User: A tryptophan stands out on a mostly helical surface of a maternal effect embryo arrest protein from flowering plants. That protein is the target, and the design is a 94-residue minibinder.

Target: MEALLSQFTFLSDQSLHDKSFDPSTIEDLMKLFEIESYKAWAAAELEQEREVEEAEDAMQEAEEHLNSAMESAMDEFRRFEEELERISRDEVESLVQTAEKARNMGNLMEKKASIASKKYIEAALNSATASMKSAWKGISSGKVHPS

Starting binder: MLRRARRFLRRDDPNPPEVFRDWPAARREAVDILARGGPAGQLAALAAALSVMAKILRLLAERSRNPERRRLGRELAGFLDRRARRFERAAREA

Modelled complex:
Amino acid sequence: MEALLSQFTFLSDQSLHDKSFDPSTIEDLMKLFEIESYKAWAAAELEQEREVEEAEDAMQEAEEHLNSAMESAMDEFRRFEEELERISRDEVESLVQTAEKARNMGNLMEKKASIASKKYIEAALNSATASMKSAWKGISSGKVHPS
Amino acid sequence: MLRRARRFLRRDDPNPPEVFRDWPAARREAVDILARGGPAGQLAALAAALSVMAKILRLLAERSRNPERRRLGRELAGFLDRRARRFERAAREA
Repeated sequence: MEALLSQFTFLSDQSLHDKSFDPSTIEDLMKLFEIESYKAWAAAELEQEREVEEAEDAMQEAEEHLNSAMESAMDEFRRFEEELERISRDEVESLVQTAEKARNMGNLMEKKASIASKKYIEAALNSATASMKSAWKGISSGKVHPS
Repeated sequence: MLRRARRFLRRDDPNPPEVFRDWPAARREAVDILARGGPAGQLAALAAALSVMAKILRLLAERSRNPERRRLGRELAGFLDRRARRFERAAREA
């Protein structure tokens, strides 16, 4: 592109100095500029399509990571529930209800995260993971790793 | 599951900007004047060609995600616009 523009400006400057220039050569340079511009535009369109596809893939991967993190959180609640049942039977019913509420919240957060755009999903997943991590910090020894 | 549906929706082939659509016609007009015009007409046709090229360079620069390419494209477009104004002045004096 730059070389083509340099040649065009060089030849067009001849018309300012000696009033003699070759219209056929100028036409050829204009046609080459047209071709190179279409190529550059097409390359930008392909780059945009690839970036959208990469964003869609990243959103799908983030959704899968959220689902995996929520499943891990539910497994930790289940194991915690089982351990408490062995320690004290008098309070097990209340703890089971608490764990079930946490499981339902995790499922709801997963649903909300699954339909958003790239920026939307990233923000929702970070928020949902942080919320679940905070809730789990109060119940279990932080064995859930978000990512 | 949404991957294929979104890919289908983004296959909407955007039309080129009006400048790209009108490019061959603008080129043919300038070449006709270059071939058969007097000195003033020929200088005006070169000025018009430089202005169209500058507009296209700005459109291409705006599509680039590379900041250096965007800056370079805008600088080249500015250079061509300044040259176009020089040819316009020369055309009025001829």

How should I read the outcomes?

Model: All structures and outcomes are computed predictions, unconfirmed by experiment. Each trial mutates the reference, the best binder so far, and is compared with it.

User: The first trial is P24R. The binder's helix 2 proline only grazes target E34.

Model: The modelled interaction gets stronger, and P24R enters the reference. Arginine packs against E34 and forms a salt bridge, probably helped by its reach and positive charge. The pose also shifts, bringing binder L59 against that tryptophan, W41.

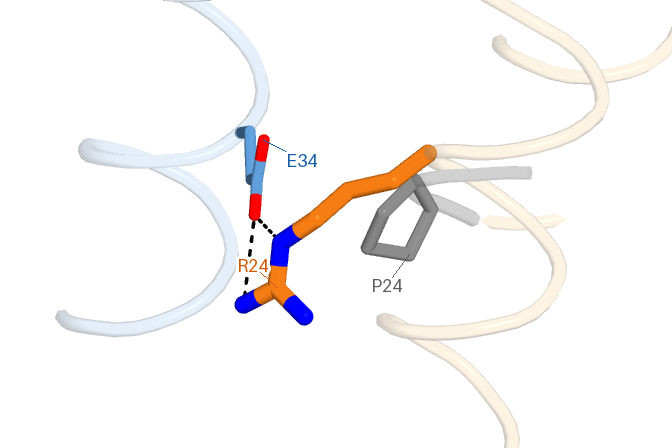
P24R beside target E34, with the old side chain gray, the new one orange and target residues blue. Each close-up shows one of several predicted models, with close polar atoms joined by dashes; only those that persist from model to model count as bonds in the text.

User: What about A35Q with F87L? A35 touches target P23, while F87, in helix 4, rests on target S12 and L16.

Model: This is expected to be a much weaker binder. No reliable pose emerges, so neither mutation can be singled out.

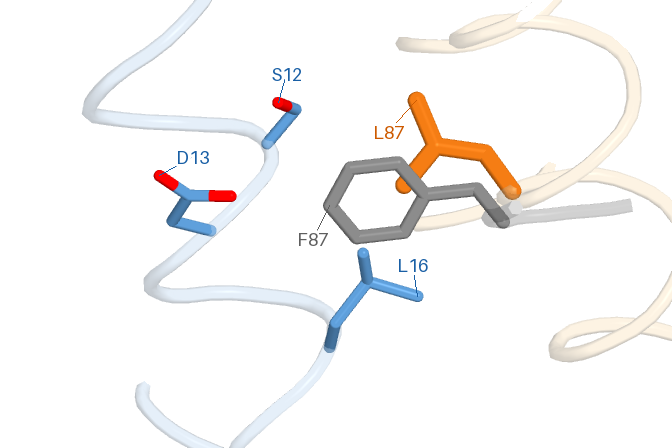
F87L with target S12, D13 and L16.

User: And R63V with F87I? R63, in helix 3, packs against target W41 and forms a salt bridge with E45.

Model: The modelled interaction weakens sharply, leaving no trustworthy pose. Valine cannot form that bridge and isoleucine lacks an aromatic ring, so either could contribute.

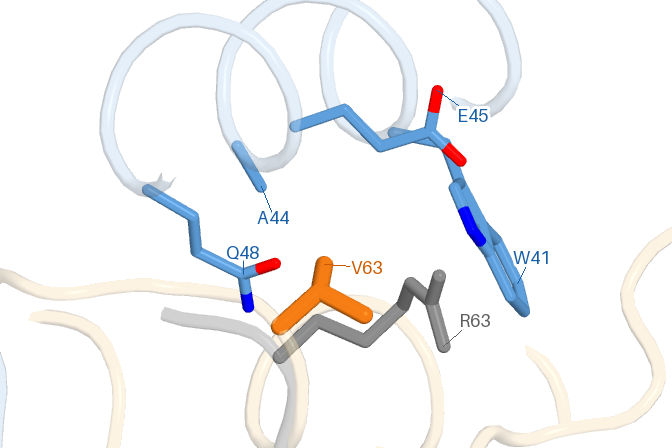
R63V laid onto the earlier pose, with target W41, A44, E45 and Q48.

User: Next come P16V and V31T in helix 2. P16 touches target W41, and V31 touches target E27.

Model: A weaker binder is expected. The placement is too uncertain to read contacts or divide responsibility.

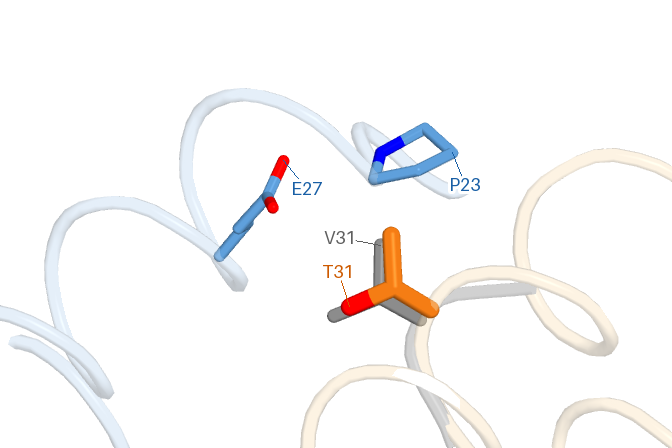
V31T laid onto the earlier pose, with target P23 and E27.

User: What if P16R alone replaces the proline beside target W41?

Model: The modelled interaction stays about level, and the reference stands. Arginine touches target Y38, W41 and A42 and forms a salt bridge with E45. Binder contacts with target F21 and P23 disappear, perhaps offsetting that gain.

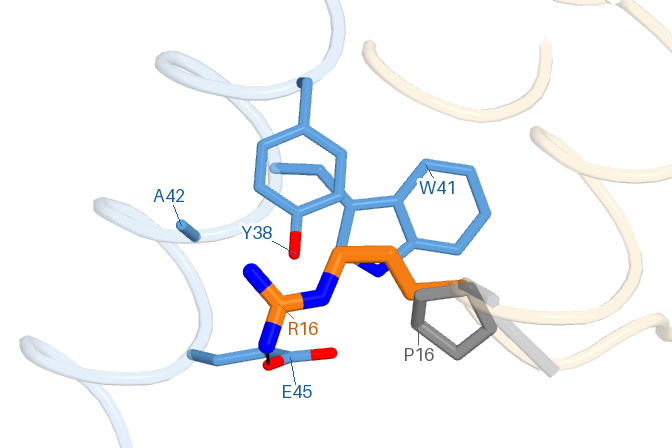
P16R with target Y38, W41, A42 and E45.

User: How does R63K fare, where arginine meets target W41 and E45?

Model: It is expected to be a weaker binder. Lysine keeps both contacts, including the bridge, and adds target A44. However, the pose shifts, separating binder L34 from target P23 and binder L43 from target F21. Arginine's shape may matter beyond its charge.

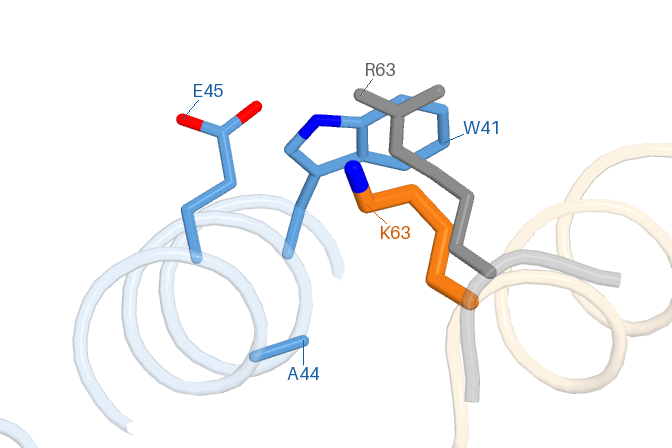
R63K with target W41, A44 and E45, the old binder laid onto the new pose.

User: Consider V31A with R69Y. V31 touches target E27, whereas R69, in helix 4, has no consistent target contact.

Model: The modelled interaction becomes far weaker. Without a dependable pose, contacts cannot explain why.

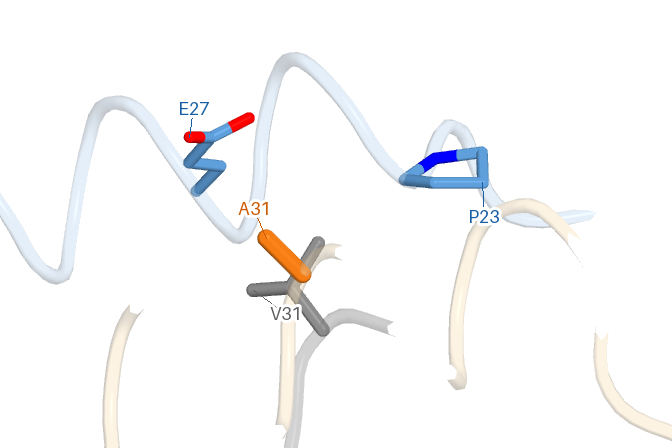
V31A with target P23 and E27.

User: And V31A by itself, against target E27?

Model: The modelled interaction weakens, though less, suggesting R69Y adds to the pair's loss. Alanine still touches E27, but the pose moves: binder R27 loses its bridge to target E27, and binder L34 and A35 leave target P23. Valine's bulk may help seat helix 2.

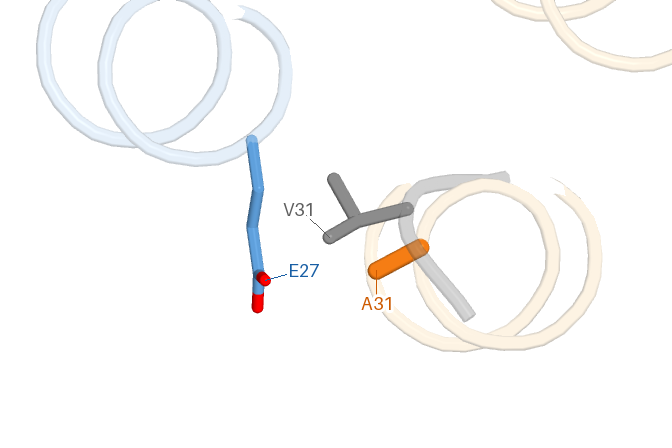
V31A with target E27, the old binder laid onto the new pose.

User: What does W23Y do? This helix 2 tryptophan lies against target M30, F33 and E34.

Model: A stronger binder is expected, so W23Y joins the reference. Tyrosine keeps all three contacts and hydrogen-bonds to the backbone of M30. Its ring plausibly preserves the packing while its hydroxyl adds a polar anchor.

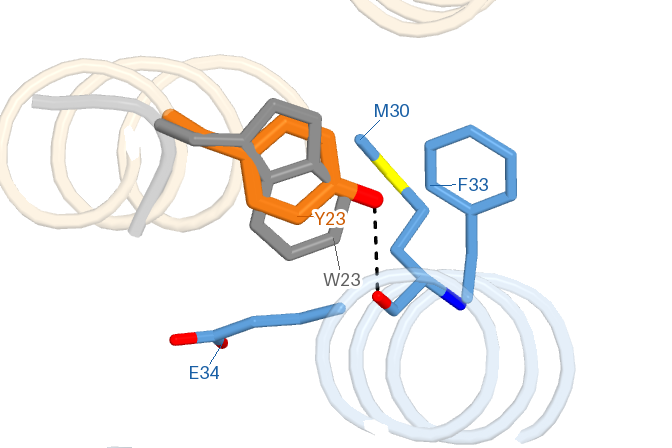
W23Y with target M30, F33 and E34, the old binder laid onto the new pose.

User: Then I33A, at a helix 2 position without lasting target contact?

Model: The modelled interaction gets much weaker. Alanine makes no lasting contact either, but the pose shifts and other binder residues lose packing against target F21, P23 and E34. Isoleucine may support the binder's own fold.

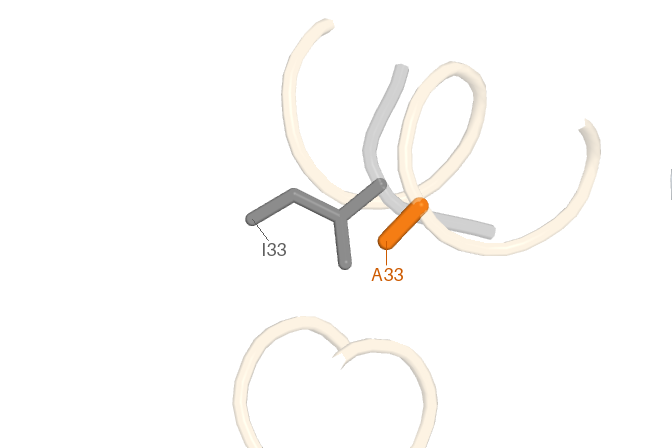
I33A, the old binder laid onto the new pose, with no target residue near enough to draw.

User: How about F87V alone, where the ring covers target S12 and L16?

Model: Expect a far weaker binder. Valine reaches only L16, the pose shifts, and binder R83 stops packing against target T9. Together with the leucine and isoleucine pairs, this suggests the patch needs a broad ring.

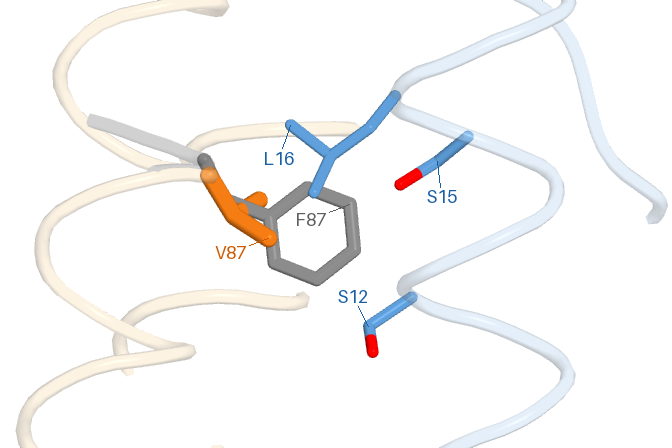
F87V with target S12, S15 and L16, the old binder laid onto the new pose.

User: Now A35R with L50H. A35 touches target P23, and L50, in helix 3, touches target F8.

Model: The modelled interaction strengthens, and both mutations enter the reference. Arginine keeps P23, hydrogen-bonds to target S24 and forms a salt bridge with target E27. Histidine stays against F8, which binder A49 now touches too. The polar contacts or histidine's ring could help, but neither mutation is isolated.

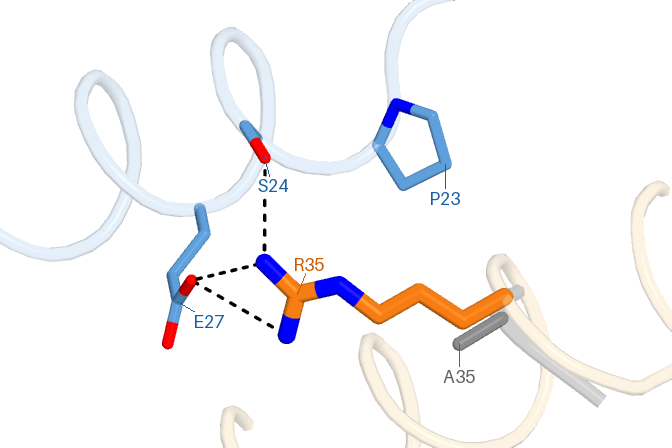
A35R with target P23, S24 and E27.

User: What happens with V31M, where valine meets target E27?

Model: The modelled interaction hardly changes, so valine stays. Methionine keeps E27 and adds target I26, while binder R35 loses its hydrogen bond to target S24, possibly an even trade.

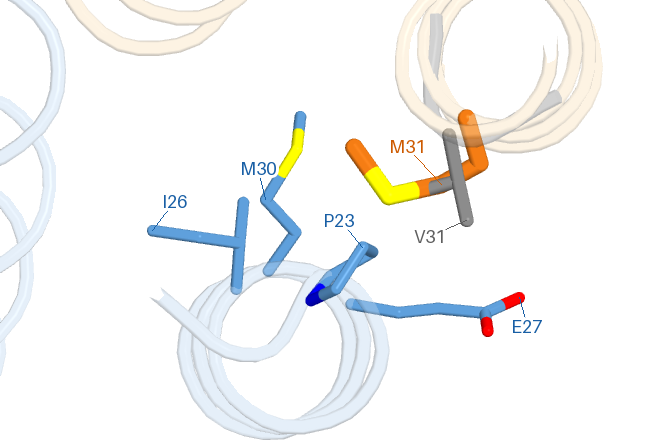
V31M with target P23, I26, E27 and M30.

User: And P16R with V31M, replacing the residues against target W41 and E27?

Model: A comparable binder is expected, and neither mutation is kept. Both repeat their individual contacts, including the bridge to target E45, and the S24 hydrogen bond again disappears. More contacts need not improve predicted binding.

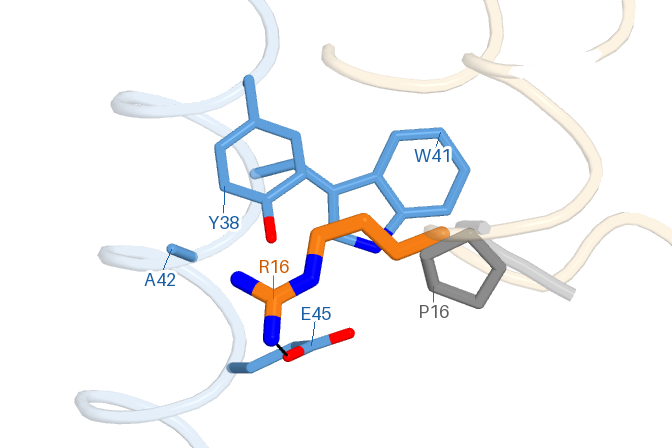
P16R with target Y38, W41, A42 and E45.

User: What about R35E with A49S? R35 engages target P23, S24 and E27, while A49, in helix 3, touches target F8 and M30.

Model: The modelled interaction is essentially unchanged, and the reference holds. Serine keeps alanine's contacts. Glutamate keeps P23 but loses the hydrogen bond and bridge, placing negative charge near E27. Contacts don't explain this tolerance, which casts doubt on arginine's role in the earlier gain.

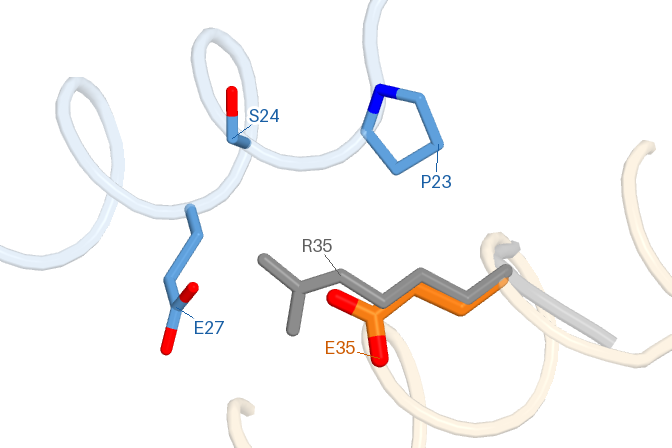
R35E with target P23, S24 and E27.

User: Which design comes out best overall?

Model: The one carrying W23Y, P24R, A35R and L50H. It has a confidently modelled interface and is expected to be a much stronger binder than the start.

Final binder: MLRRARRFLRRDDPNPPEVFRDYRAARREAVDILRRGGPAGQLAALAAAHSVMAKILRLLAERSRNPERRRLGRELAGFLDRRARRFERAAREA

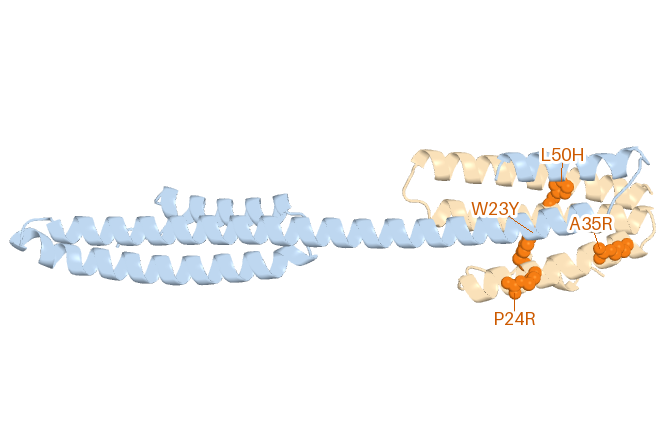
The final complex, with the target pale blue, the binder pale orange and side chains differing from the start as orange spheres.

User: So what does this target want?

Model: The predictions favor largely nonpolar packing supported by well-placed polar contacts. On the binder, that means tyrosine at 23 for target M30, arginine at 24 for target E34, arginine at 63 beside target W41, and phenylalanine at 87 over target S12 and L16. Position 31 suits valine or methionine. R35 and H50 are supported as a pair, though positive charge at 35 appears dispensable.

Binder F20 and L60 against target W41, M53 against target F8 and F33, and R83 bridging to target D13 also form the modelled interface, but are untested.

The predictions argue against shrinking binder V31, I33 or F87, swapping R63 for lysine, or assuming that a residue without target contacts is free to change.